# A nanobody against the DUF5348 protein of Effusibacillus lacus

A tyrosine on one strand of this target meets the starting nanobody in two ways: its backbone hydrogen-bonds to CDR3, while hydrophobic side chains from CDR2 and CDR3 lie against it. The target is a DUF5348 domain-containing protein from Effusibacillus lacus, or possibly one domain of it.

Target sequence: MVNELRYRPSAKRWHAYRNGLYECPLHCGNLLAIQIGDGYFPCRLELDADWYVEIGETKLRLHPKTVYRAMLLF

Starting nanobody: EVQLVESGGGLVQPGGSLRLSCAASGRTSSIFFMAWFRQAPGQEREFVAGINRRGDFTLYADSVRGRFTNSRDNSKNTLYLQMNSLRAEDTAVYYCAAVGQGSTGWIQRSSFYDYWGQGTLVTVSS

A model of the two together, with the target as the first chain:
């Protein structure tokens, strides 16, 4: 079962949930496999001005109101 | 370097069960994801099941979901595939695969994986 990643504005940090239950906070440098369509692609969670995932040479900003699905690789 | 050795393949009747093992050795601390692939004659290798380093997530191909269970024993660096309710279409050579840090690409694609075992044959036939 993959995690649901949700942004928590009060914590200014993304948190991981499983089946709606809180599991852990996420930190810069955490490795994830983010779901895109029916596939999973490894990436690294980072924070500069905004939270983003680093996929190869590309930075994809995470939208705070979007719930992402991902596999934790740490 | 990492070495992977599969075992547990064999001949089984439809509806039967088999348990495959994949023993990892070498620089296994660099492995962050492991998977099973299979290849039937005339077909490309296809993703069967994958498991993360923590062992708390498994990803299954639709064709095996509910019948196969992927698990790992971190103390033995061993990956297991419990295959139940086997069907003739499950007949294939099953490969264990692993990948270290820094690899990129889709986890369900064989090109993502750096290390491969020799394969173990599973034949489902009456």
């Amino acid at each position: 079962m993959v995690n649901e990643l949700r942004y928590r504005p009060s914590a200014k940090r993304w948190h991981a949930y499983r089946n709606g239950l809180y599991e852990c906070p996420l930190h810069c440098g955490n490795l994830l496999a983010i779901q895109i369509g029916d596939g999973y692609f490894p990436c690294r969670l980072e924070l500069d001005a905004d939270w983003y995932v680093e996929i190869g040479e590309t930075k994809l900003r995470l939208h705070p109101k979007t719930v992402y699905r991902a596999m934790l690789l740490f | 370097e990492v070495q992977l050795v599969e075992s547990g393949g064999g001949l089984v009747q439809p509806g039967g069960s088999l348990r495959l093992s994949c023993a990892a050795s070498g620089r296994t601390s660099s492995i962050f994801f492991m998977a099973w692939f299979r290849q039937a004659p005339g077909q490309e290798r296809e993703f069967v099941a994958g498991i993360n380093r923590r062992g708390d997530f498994t990803l299954y191909a639709d064709s095996v979901r509910g019948r196969f269970t992927n698990s790992r024993d971190n103390s033995k660096n061993t990956l297991y595939l419990q295959m139940n309710s086997l069907r003739a279409e499950d007949t294939a050579v099953y490969y264990c695969a692993a990948v270290g840090q820094g690899s990129t690409g889709w986890i369900q694609r064989s090109s993502f994986y750096d290390y491969w075992g020799q394969g173990t044959l599973v034949t489902v036939s009456s």

All structures and binding changes here come from prediction, not measurement. Residues are numbered sequentially along each chain, without an antibody numbering scheme. Every mutation is in the binder, and each variant is built on and compared with the running best.

## The hydrophobic contacts of the binding loops

F32->V shrinks a CDR1 ring that rests on target L73. The variant ranks worse, and its position on the target is uncertain. A short, branched valine probably cannot cover the surface the ring reaches.

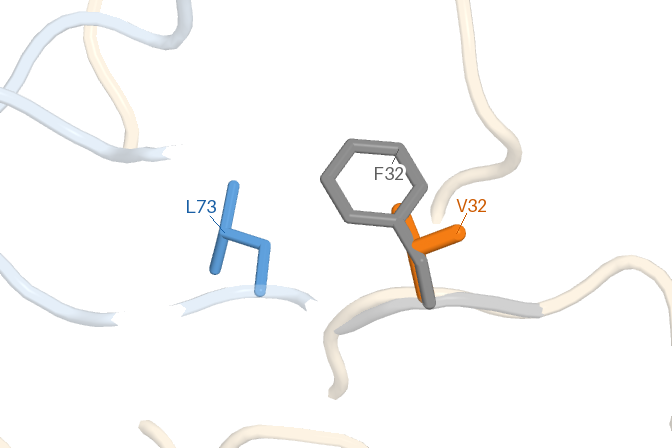
F32->V near target L73, overlaid on the earlier pose, with the old side chain gray, the new one orange and target residues blue. Here and below, any dashes link polar atoms that lie close in one sampled model; only those that persist from model to model count as bonds in the text.

F32->W + F33->Y + W106->Y exchanges aromatics that touch, respectively, target L73, target M71, and target I36, G39, Y40 and F41. The result is a predicted loss. No reliable pose emerges to show which swap is responsible, but keeping these positions aromatic is evidently not enough.

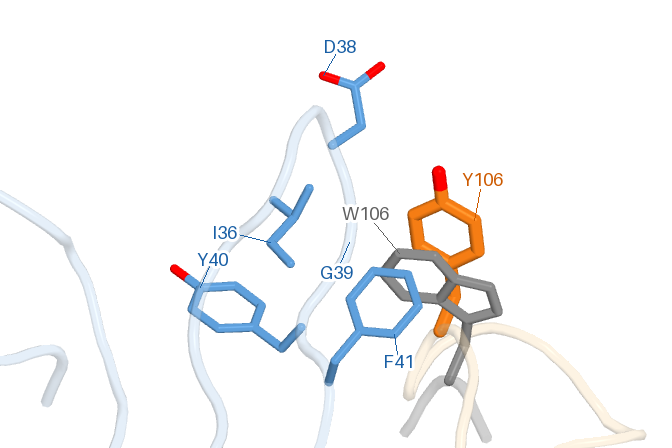
W106->Y with target I36, D38, G39, Y40 and F41.

Q101->E puts a charge on a CDR3 residue that only grazes target L31. Predicted binding is essentially unchanged, so the running best stays. The pose is uncertain, though so marginal a contact may leave little to lose.

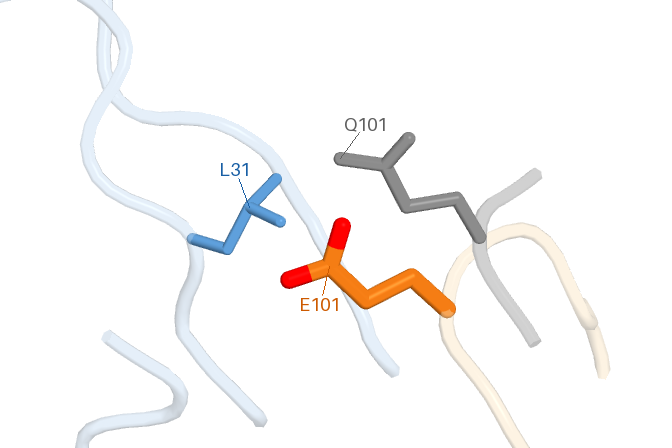
Q101->E beside target L31.

R54->Y + F57->E + I107->D alters an arginine paired with target E23, a ring lying on target M1, V2 and M71, and an isoleucine that rests on target Y40 and bonds to its backbone. This is expected to be a weaker binder. It cannot be placed reliably, but removing a salt bridge while putting carboxylates on hydrophobic surfaces offers several plausible causes.

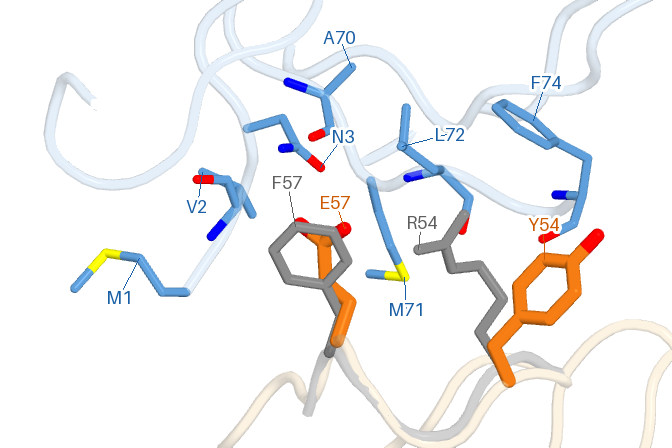
F57->E and R54->Y overlaid on the earlier pose, with target M1, V2, N3, A70, M71, L72 and F74.

F32->Y + Q101->E adds a hydroxyl to the ring on target L73 and again charges the glutamine near target L31. The pair ranks better and becomes the running best. Binder Y32 keeps the L73 contact, while E101 finds no consistent partner. Since Q101->E alone was neutral, the tyrosine is the likelier contributor, although the contacts do not explain the gain.

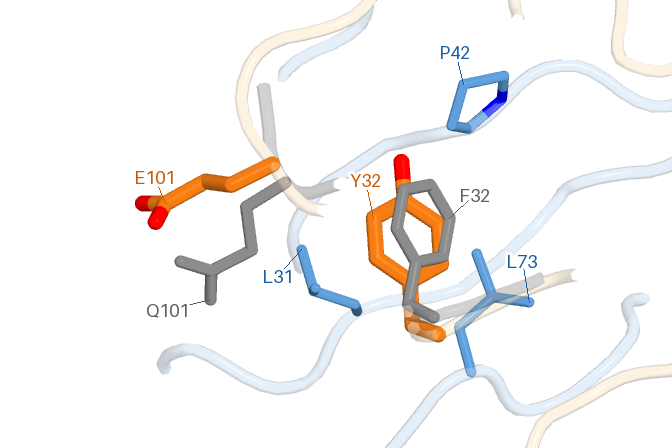
F32->Y and Q101->E with target L31, P42 and L73.

## CDR2 and the surface around target P42

R54->G removes the CDR2 side chain that forms a salt bridge with target E23. The change is expected to reduce affinity, and it leaves the pose unresolved. Losing the charge pair is the simplest explanation, though glycine may also loosen the loop.

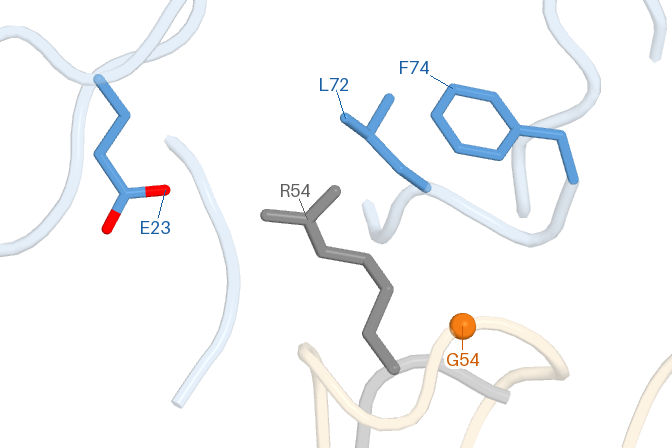
R54->G with target E23, L72 and F74.

F112->L replaces a CDR3 ring that sits against target P42. The predicted gain is large, and the mutation is carried forward. Leucine itself only brushes the proline, but binder Y32 and I107 now reach P42, and binder R54 settles against target L72. The ring may have been holding its neighbours off the surface, so that a smaller side chain lets the whole interface seat more closely.

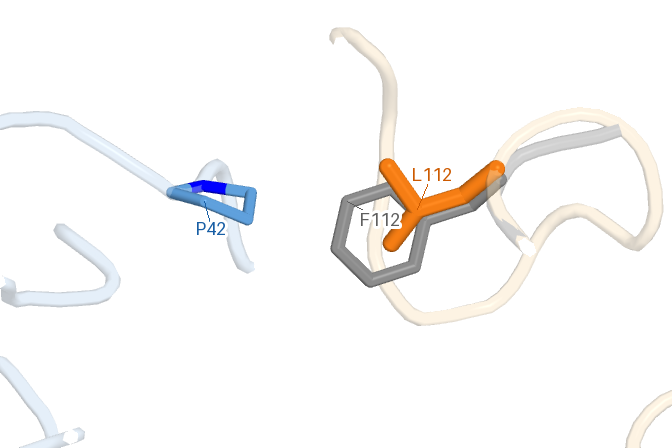
F112->L beside target P42.

N52->H + T104->N changes a CDR2 asparagine that hydrogen-bonds to the backbone of target L72, and a CDR3 threonine in light contact with target F41 and G56. The variant ranks far worse, with no dependable pose. A bulkier histidine might not reproduce the asparagine's bond geometry, but the two mutations cannot be separated.

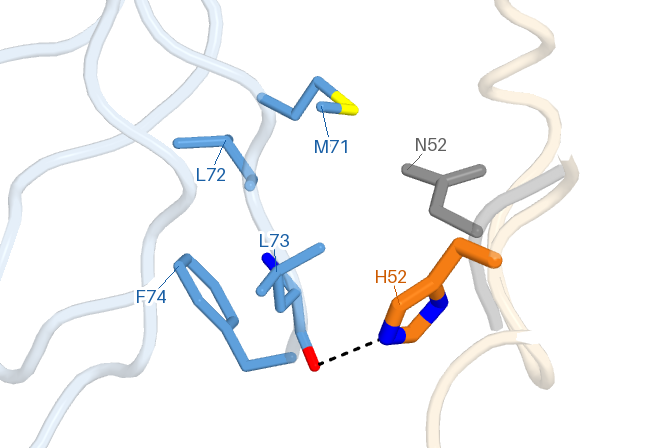
N52->H with target M71, L72, L73 and F74.

F57->Y adds a hydroxyl to the CDR2 ring, which now touches target M1, V2, Y40 and M71. It ranks about level with the running best and is not kept. Tyrosine holds on to M1, V2 and M71 but not Y40, and binder D56 loses its backbone hydrogen bond to target R18. The shared ring presumably does most of the work.

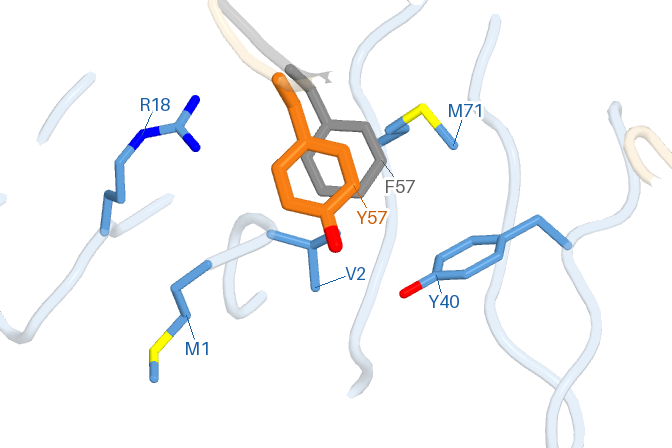
F57->Y with target M1, V2, R18, Y40 and M71.

D56->N + T104->S + Q108->Y touches both CDR2 and CDR3. Binder D56 forms a salt bridge with target R18 close to the like-charged E23, binder T104 skims target F41 and G56, and binder Q108 lies on target G39 and hydrogen-bonds to the backbone of D38 and Y40. A large predicted loss follows, and the pose is uncertain. Giving up both the charge pair and the glutamine's amide could outweigh any relief of repulsion from E23.

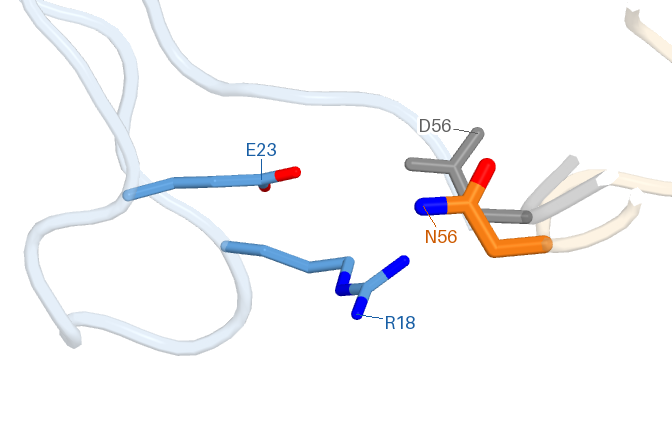
D56->N with target R18 and E23.

Y32->F + E101->G + L112->F restores two starting residues and strips a glutamate that has no regular partner. Going in, binder Y32 spans target L31, P42 and L73, and L112 just reaches P42. This is expected to be a much weaker binder. There is no trustworthy pose, but the loss is consistent with undoing earlier gains, and glycine may add unhelpful flexibility.

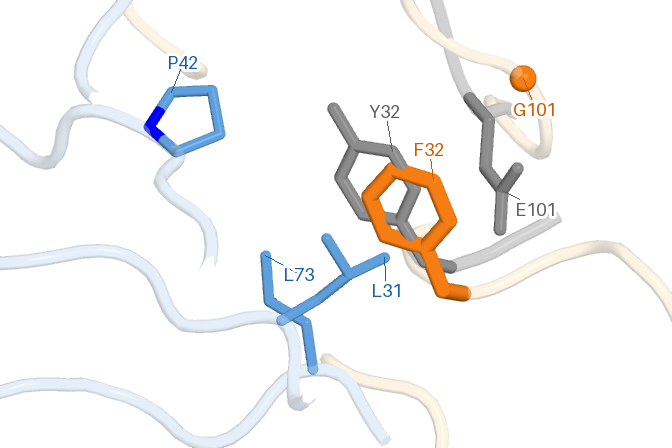
Y32->F and E101->G with target L31, P42 and L73.

## CDR3 along the Y40 strand, and its neighbours

T104->E + W106->V + I107->V reshapes the middle of CDR3. Binder T104 lightly touches target F41 and G56, W106 covers target I36, G39, Y40 and F41, and I107 contacts target Y40 and P42 while pairing with the Y40 backbone. The set is expected to enhance affinity and becomes the running best.

Binder V106 gives up I36 but keeps the rest, V107 retains the backbone bond and the P42 contact, and L112 now sits firmly on P42. Binder E104 rests on target G56, despite the like charge of target E57 nearby. Valine favors an extended backbone, which may suit pairing with a strand, but no single mutation can be credited.

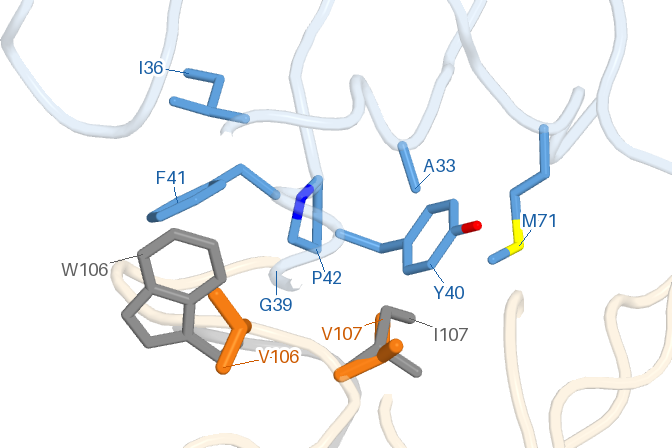
W106->V and I107->V with target A33, I36, G39, Y40, F41, P42 and M71.

Y32->F, this time alone, takes the hydroxyl from the ring spanning target L31, P42 and L73. It ranks worse. Phenylalanine still meets P42 and L73 but no longer reaches L31. This isolates a preference for tyrosine, probably because its extra length covers more of the patch.

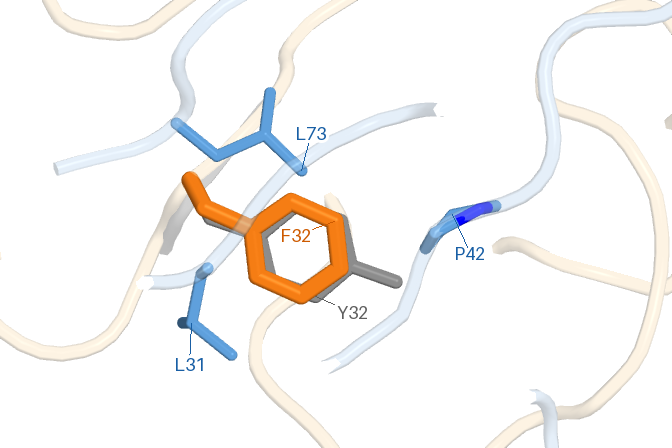
Y32->F with target L31, P42 and L73.

L112->V shortens the side chain now seated on target P42. The predicted loss is large. Valine makes only glancing contact with the proline, and binder Y32 loses P42 as well. With phenylalanine also disfavored, this position seems to need a particular fit: enough reach to support the cluster without the bulk of a ring.

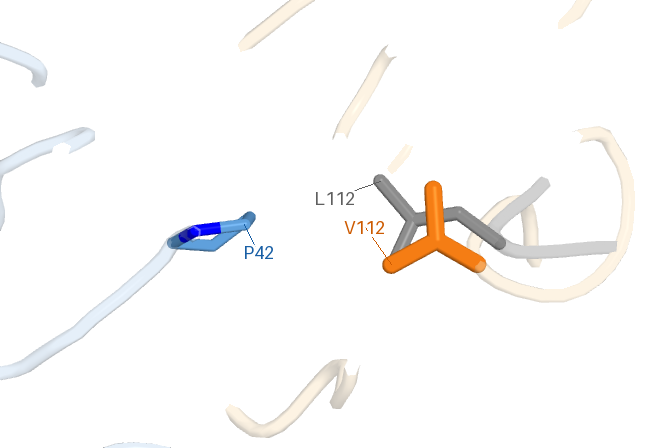
L112->V beside target P42.

G105->F + L112->M puts a ring on a glycine that skirts target Y40, F41 and P42, and swaps the leucine on P42 for an unbranched chain. The variant is expected to reduce affinity sharply, and its docking is uncertain. There may be no room for a side chain at binder 105, or methionine may fit less well than leucine.

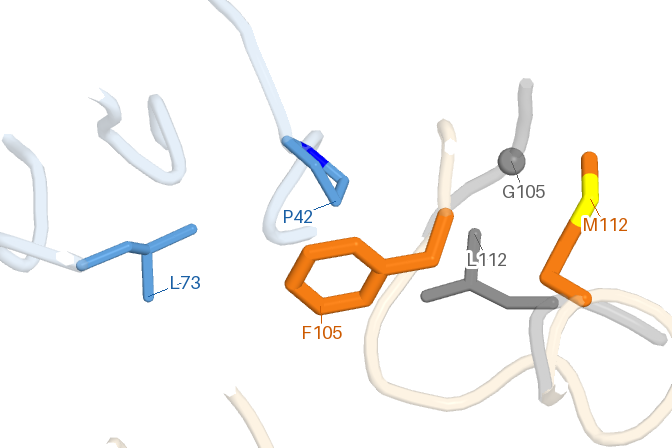
G105->F and L112->M overlaid on the earlier pose, with target P42 and L73.

L59->D + G105->D + Q108->T replaces the CDR2 leucine on target Y40, the same glycine, and the glutamine bonded to the backbone of target D38 and Y40. It ranks far worse and yields no clear pose. Aspartates could be costly to bury along this hydrophobic strand, and threonine may be too short to make the glutamine's bonds.

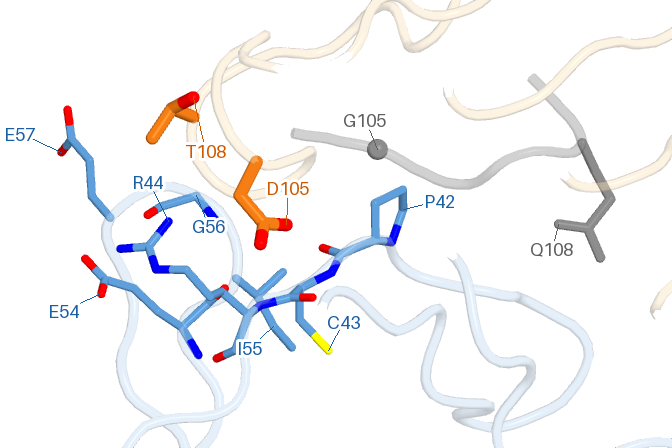
G105->D and Q108->T overlaid on the earlier pose, with target P42, C43, R44, E54, I55, G56 and E57.

Y32->I + D56->N removes the ring across target L31, P42 and L73 and neutralizes the partner of target R18. The outcome is a predicted loss. Binder I32 keeps only L73, and N56 scarcely meets R18. Binder R54 also loses target E23 and L72, and binder F57 loses target Y40. Binder E101 gains contact with target L31 and a salt bridge to target R44, which apparently cannot make up for the loosened CDR1 and CDR2.

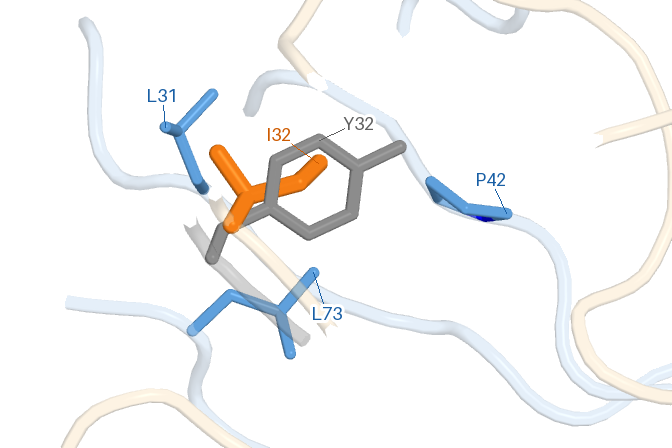
Y32->I with target L31, P42 and L73.

## What this target wants

The best design overall carries F32->Y + Q101->E + T104->E + W106->V + I107->V + F112->L. It ranks far better than the start, and its predicted interface is moderately confident.

Final sequence: EVQLVESGGGLVQPGGSLRLSCAASGRTSSIYFMAWFRQAPGQEREFVAGINRRGDFTLYADSVRGRFTNSRDNSKNTLYLQMNSLRAEDTAVYYCAAVGEGSEGVVQRSSLYDYWGQGTLVTVSS

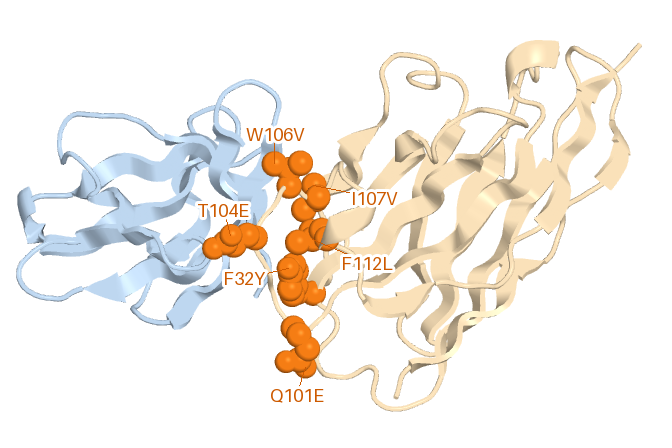
The final complex, with the target pale blue, the binder pale orange and the side chains that differ from the start as orange spheres.

The predictions favor a well-fitted hydrophobic cluster around target P42. The clearest preferences, each isolated by single mutations, are leucine at binder 112 over phenylalanine or valine, and tyrosine at binder 32 to span target L31, P42 and L73.

Along the target's Y40 strand, they favor preserving the backbone pairing at binder 107, with compact valines sufficient at 106 and 107. Binder G105, Q108 and L59 look worth keeping, although they were changed only in combinations. The glutamates at 101 and 104 are tolerated, with no demonstrated benefit of their own.

In CDR2, the predictions favor arginine at binder 54 for target E23 and either phenylalanine or tyrosine at 57 over target M1, V2 and M71. Less directly, they support D56 for target R18 and N52 for the target L72 backbone. They argue against breaking those salt bridges, putting carboxylates on the hydrophobic surfaces around target Y40 and M71, or assuming that a larger side chain makes a better contact.